The target was adaptor related protein complex 2 subunit mu 1.

Target sequence: MIGGLFIYNHKGEVLISRVYRDDIGRNAVDAFRVNVIHARQQVRSPVTNIARTSFFHVKRSNIWLAAVTKQNVNAAMVFEFLYKMCDVMAAYFGKISEENIKNNFVLIYELLDGEAGGLARQRA

Starting minibinder sequence: PSEKEIRKAEIREQIAEAKRGKVATKEMIQNNEDWSEKEKKQNKRAIVEVINRILKSLYEKLAQ

Structure prediction before any mutation:
Amino acid sequence: MIGGLFIYNHKGEVLISRVYRDDIGRNAVDAFRVNVIHARQQVRSPVTNIARTSFFHVKRSNIWLAAVTKQNVNAAMVFEFLYKMCDVMAAYFGKISEENIKNNFVLIYELLDGEAGGLARQRA
Amino acid sequence: PSEKEIRKAEIREQIAEAKRGKVATKEMIQNNEDWSEKEKKQNKRAIVEVINRILKSLYEKLAQ
Repeated sequence: MIGGLFIYNHKGEVLISRVYRDDIGRNAVDAFRVNVIHARQQVRSPVTNIARTSFFHVKRSNIWLAAVTKQNVNAAMVFEFLYKMCDVMAAYFGKISEENIKNNFVLIYELLDGEAGGLARQRA
Repeated sequence: PSEKEIRKAEIREQIAEAKRGKVATKEMIQNNEDWSEKEKKQNKRAIVEVINRILKSLYEKLAQ
């Protein structure tokens, strides 16, 4: 299970913050901003390890989705989750953009909180 | 540039992203000290299968 999922805008400001495990805190959020989003050289790898914390990310336009963990995880499931989140968001409100994310916070948090059954229940 | 050209460029970027993800994740799995060689092989197979499924979907979108 991932420890948290964060969505950042182009400035590195957090638009969405969902923490699933209590071993993920502000230091992880700040580390991704500094070391990936604001890196002096473009970070090309979607996998980053910083201070015993693993970050898996995808980028959509100027929006970053990062899954964060301090645990050993099935990376295949992490990327499947990230890509599925992007597909679901795009299907619901179109382009993944800061404006569309801000206008759909409730839906996005419900997607992040739901297991398969919970997600199906909220997709009316 | 047209909306179709912008969409295609975005899809190509996502294809490149997914390909980098496959390579980087296989390397991370190989370097995992907590896993046996059998577990590393299983995890590498899993990431390849998932990413290839994602790539197939992206190439289908690119053709539209």

All structures and effects on binding described here were predicted by computation, and none was measured.

## Design 1

E17F/R20G, both in the binder's first helix, was predicted to be severely damaging relative to the starting design. Glu17 had formed a salt bridge with target Arg60 and hydrogen bonds to Tyr83 and the Lys59 backbone, while Arg20 had bonded to the target's Arg44 backbone. Neither new side chain could offer such bonds, and no reliable complex emerged.

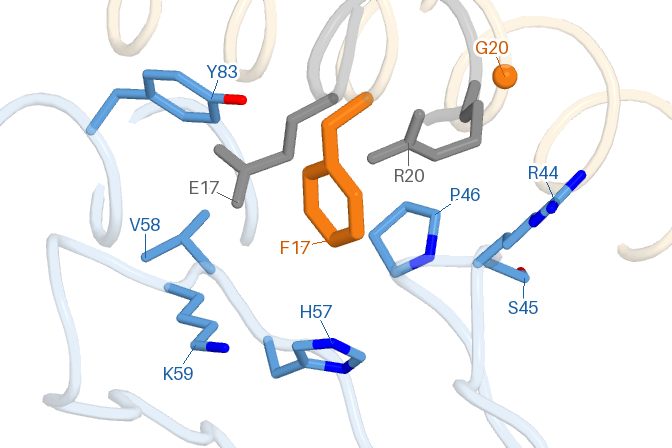
E17F/R20G near target Arg44, Lys59 and Tyr83, with old side chains gray, new ones orange and target residues blue. Here and below, any dashes link polar atoms that lie close in one sampled model; some don't hold up in repeat predictions, and the text doesn't count them.

## Design 2

R20H/W35Y was predicted to be advantageous and became the incumbent. Binder His20 lost the backbone bond but still lay against target Arg44, and being largely neutral, it may have relieved repulsion between the arginines. Tyr35, in the binder's loop, only grazed the target.

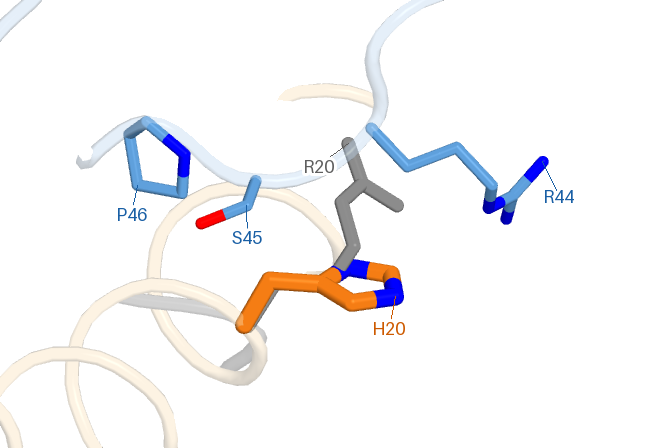
R20H beside target Arg44, Ser45 and Pro46.

## Design 3

For R53A/K61R, in the second helix, the prediction was strongly damaging. Binder Arg53 and Lys61 had formed salt bridges with target Glu80 and Asp87, respectively. Both vanished, even though Arg61 retained a positive charge.

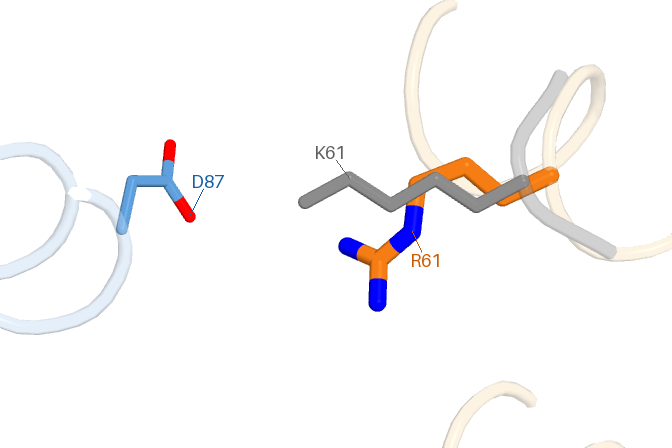
K61R with target Asp87.

## Design 4

E10N/R53M was predicted to be highly damaging. Binder Glu10, in the first helix, had only brushed target Ser61, so the likelier cause was uncharged Met53, which lost the bridge to target Glu80.

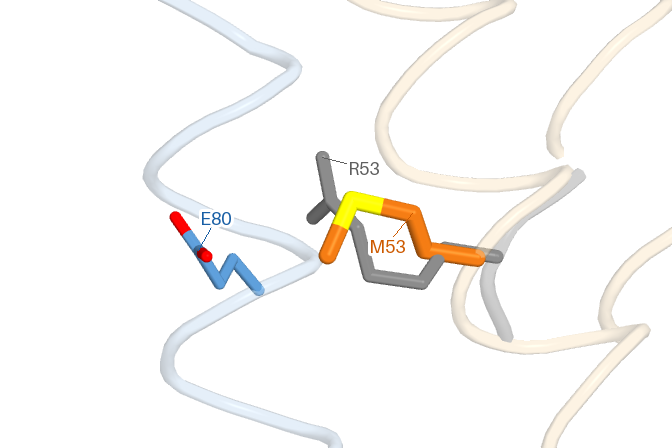
R53M with target Glu80.

## Design 5

The pair H20S/I51S was predicted to be very damaging. Binder Ser20 bonded to the target's Arg44 backbone, but Ser51 gave up the second helix's isoleucine contact with target Phe79, and the Lys61 bridge also broke. Small polar residues probably left too little surface for packing.

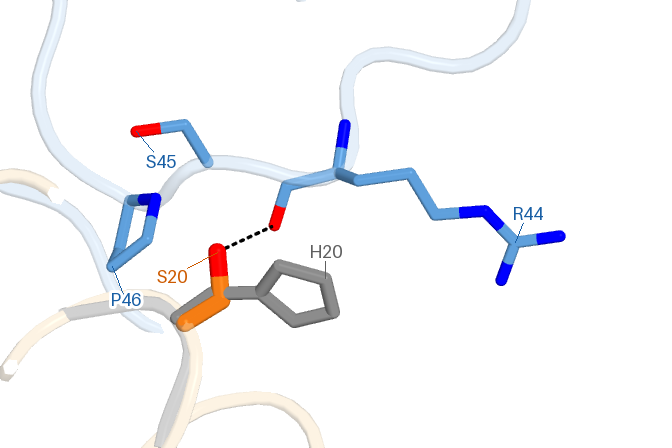
H20S beside target Arg44, Ser45 and Pro46.

## Design 6

E10P/R53F was predicted to be severely damaging, and no credible complex formed. Binder Phe53 could not pair with the charge of target Glu80, and proline, lacking a backbone hydrogen-bond donor, may have disturbed the first helix.

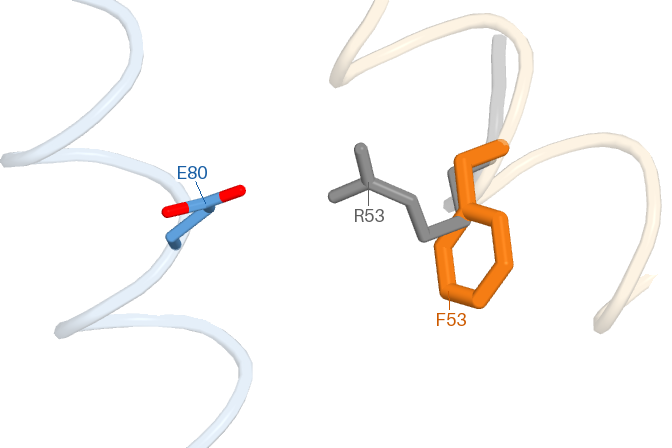
R53F with target Glu80.

## Design 7

With N43R/I51L, both in the second helix, the predicted effect was advantageous, and both were carried forward. Binder Arg43 reached the backbone of target Val73, whereas asparagine had made no lasting contact, and Leu51 preserved the packing on target Phe79. The added hydrogen bond may have outweighed the loss of the binder's Lys61 bridge.

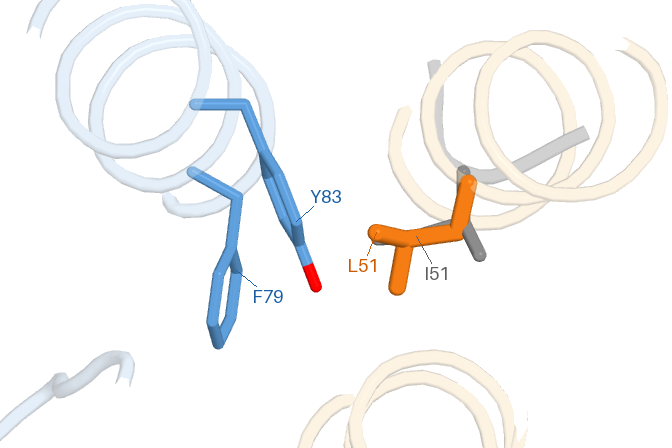
I51L near target Phe79 and Tyr83.

## Design 8

H20S/I47M was predicted to be strongly damaging. Binder Ser20 scarcely reached target Arg44, and Met47, in the second helix, kept isoleucine's contact with target Ala76 but lost Phe79. The binder's Arg43 bond also disappeared, and regaining the Lys61 bridge evidently did not compensate.

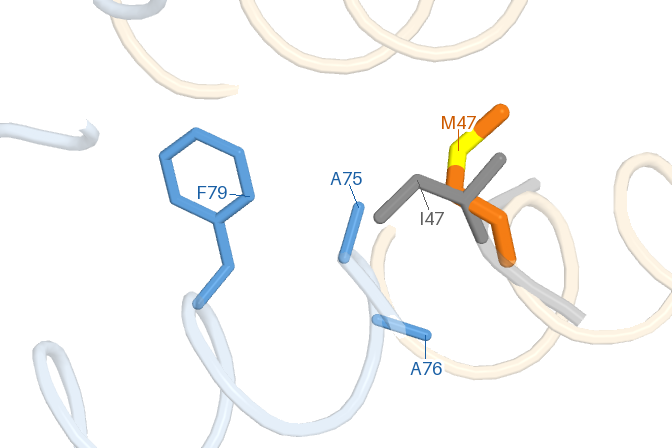
I47M near target Ala75, Ala76 and Phe79.

## Design 9

M28W/Y35W was predicted to be advantageous, making it the new incumbent. Binder Met28, in the first helix, had rested on target Phe56 alone. Trp28 also covered Val47, Ser54, Val73 and Ala75 and hydrogen-bonded to Asn49 and Ser54, its large ring and polar NH apparently suiting a greasy patch with polar neighbours.

The restored Trp35 lay on target Asn72 as tyrosine had, so Trp28 was the likelier source of the gain. Binder His20 acquired a bond to the target's Arg44 backbone, while Leu51 left target Phe79 and Arg43 traded the backbone of target Val73 for that of Ala124.

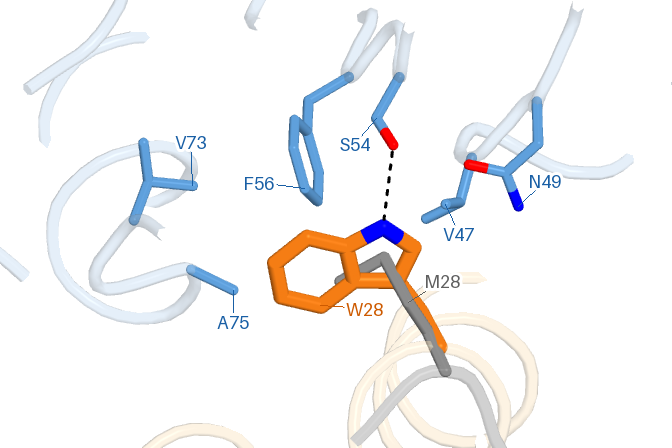
M28W among target Val47, Asn49, Ser54, Phe56, Val73 and Ala75.

## Design 10

The prediction for E17L/R43E was damaging. Binder Leu17 packed against target Pro46 and Val58 but could not replace glutamate's polar bonds. Glu43 reversed the binder's charge at that position and lost the bond to target Ala124.

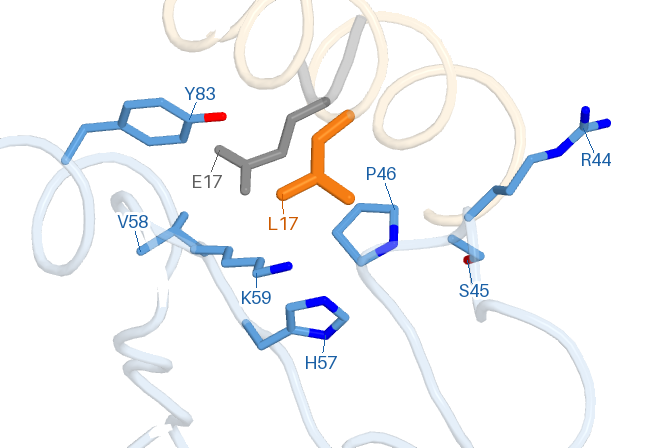
E17L near target Pro46, Val58, Lys59 and Tyr83.

## Design 11

Q14R/W28A was predicted to be severely damaging and gave no dependable complex. Alanine removed the binder's broad tryptophan contact, and Arg14 put a positive charge in the first helix where glutamine had lain against target Arg60. Either could have been responsible.

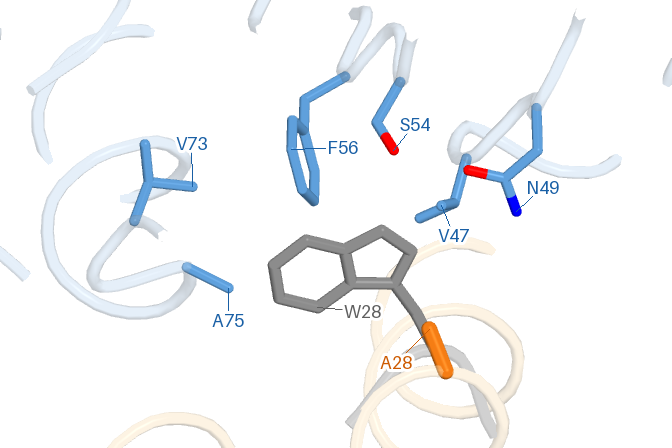
W28A laid onto the earlier design's pose, among target Val47, Phe56, Val73 and Ala75.

## Design 12

Combining E17F/A24I was predicted to be highly damaging. Binder Phe17 touched target Arg44, Pro46, His57 and Val58, yet this wider packing came without glutamate's salt bridge or hydrogen bonds. In the same helix, alanine had sat against target Val47, whereas the bulkier Ile24 met Ser45 and Pro46.

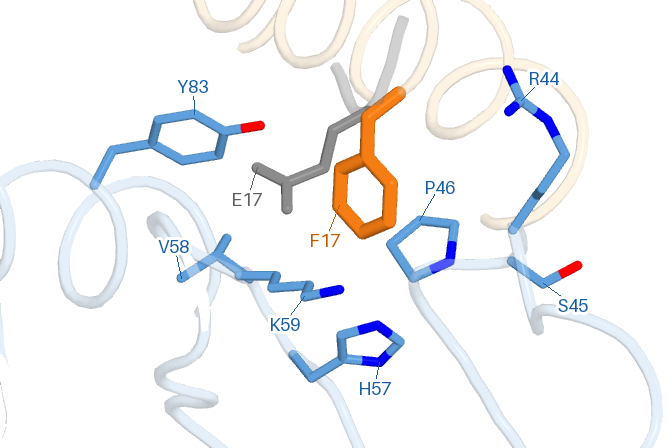
E17F near target Arg44, Pro46, His57 and Val58.

## Design 13

Q14D/A24L was predicted to be damaging. Although binder Asp14 gained a salt bridge with target Arg60, Leu24 lay on Arg44 and Ser45 instead of Val47. Binder Trp28 lost its contact with target Val73 and its bond to Ser54, suggesting that bulk at position 24 shifted the helix.

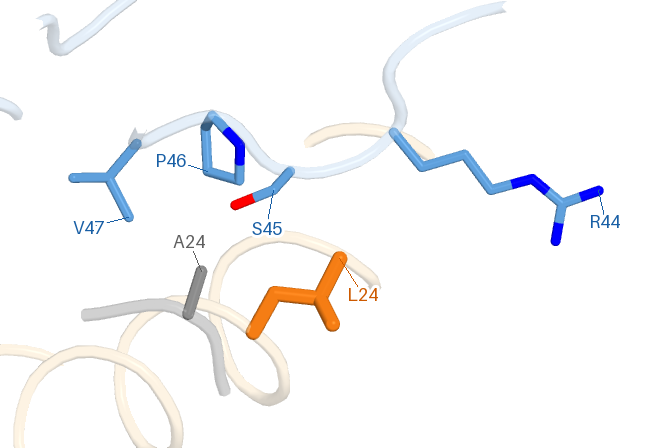
A24L beside target Arg44, Ser45, Pro46 and Val47.

## Design 14

For Q14S/I47Y, the predicted effect was very damaging. Binder Ser14 hardly reached target Arg60, while Tyr47 still met Ala76 and Phe79. Elsewhere, binder Glu17 lost its bond to target Tyr83, His20 its backbone bond and Ala24 its packing, perhaps because the larger ring unsettled the fit.

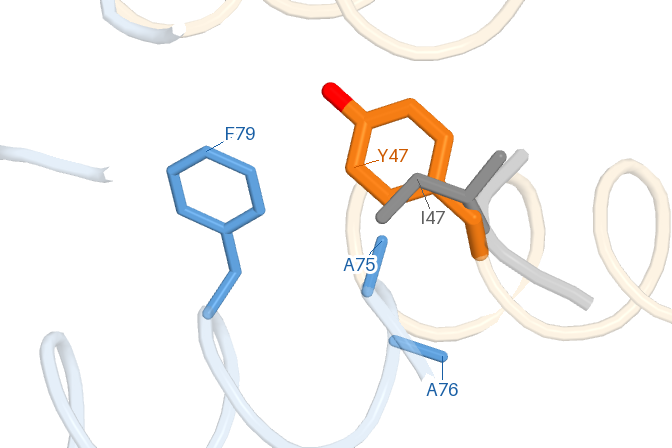
I47Y near target Ala75, Ala76 and Phe79.

## Design 15

E17S/D34E was predicted to be damaging. Glu34 maintained the binder loop's hydrogen bond to target Asn72, which pointed to Ser17 as the cause. Though polar, serine was short and uncharged, and it reproduced none of glutamate's bonds.

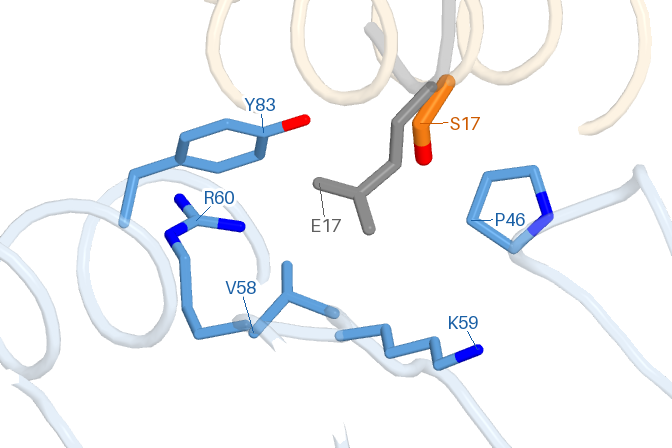
E17S near target Lys59, Arg60 and Tyr83.

## Design 16

The substitutions E17M/W28Y were together predicted to be damaging. Binder Met17 exchanged glutamate's contacts for packing on target Pro46 and His57. Tyr28 still covered target Val47, Phe56 and Val73 but bonded to neither Asn49 nor Ser54, so an aromatic ring alone did not reproduce tryptophan's contacts.

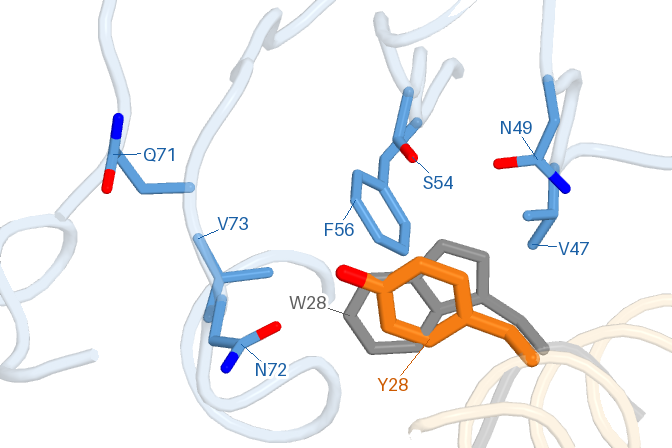
W28Y among target Val47, Asn49, Ser54, Phe56 and Val73.

## Design 17

W28M/I47W was predicted to be severely damaging. With no trustworthy complex, contacts could not explain the result, although the binder's tryptophan at position 47 may have crowded target Ala76 and Phe79.

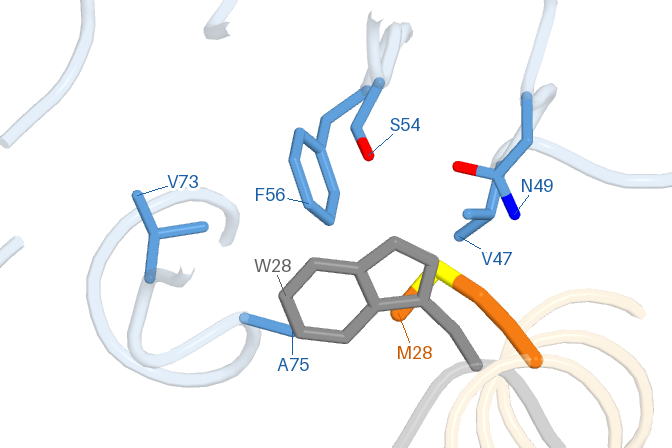
W28M near target Val47, Phe56, Val73 and Ala75.

## Design 18

The prediction for W28M/A46D was damaging. Binder Met28 retained only target Phe56, and Asp46, in the second helix, remained marginal to the interface, as alanine had been. The penalty was smaller than in design 17, suggesting that Trp47 had carried a cost of its own.

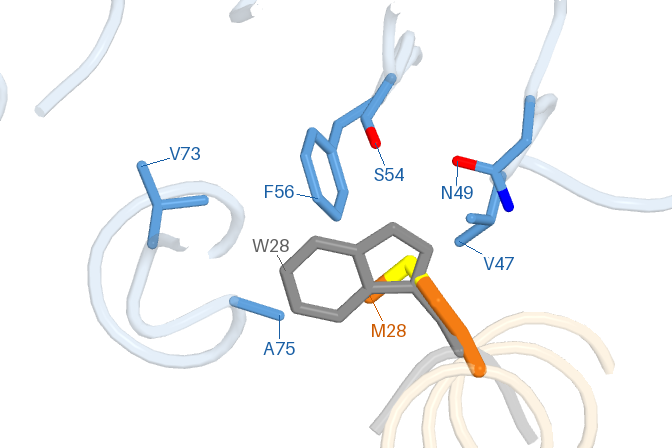
W28M among target Val47, Asn49, Ser54 and Phe56.

## The final design and the target's preferences

Design 9 was the best overall. It carried R20H/M28W/N43R/I51L, and its confidently modelled interface was predicted to be far better than that of the starting design.

Final sequence: PSEKEIRKAEIREQIAEAKHGKVATKEWIQNNEDWSEKEKKQRKRAIVEVLNRILKSLYEKLAQ

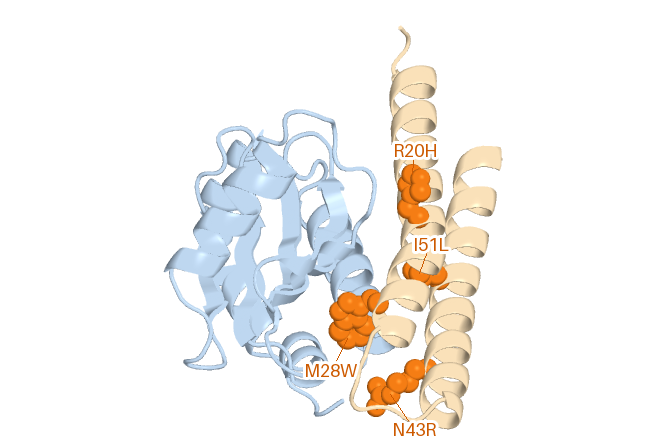
The final complex, with the target pale blue, the binder pale orange and side chains that differ from the start shown as orange spheres.

Because substitutions came in pairs, the preferences at single positions remained inferences. On the binder's first helix, the predictions favored glutamate at 17, to engage target Arg60, Tyr83 and the Lys59 backbone, and tryptophan at 28, to cover the patch around target Phe56 while bonding to Asn49 and Ser54. They also favored glutamine at 14 against target Arg60, histidine at 20 against Arg44 and a small alanine at 24 against Val47. Binder loop residues Asn32, Asp34 and Trp35 met target Asn72.

On the second helix, the predictions favored moderately sized aliphatic side chains. Binder Ile47, Val50 and Ile54 lay along target Ala76, Phe79, Glu80 and Tyr83, with leucine retained at 51. Positive residues completed this face: binder Arg43 reached the target backbone, Arg53 paired with target Glu80, and Lys61 bridged to target Asp87 in the final model.

The predictions argued against trading the charge at binder position 17 or 53 for hydrophobic packing, shrinking Trp28, placing serine at 20, or adding bulk at 24 or 47.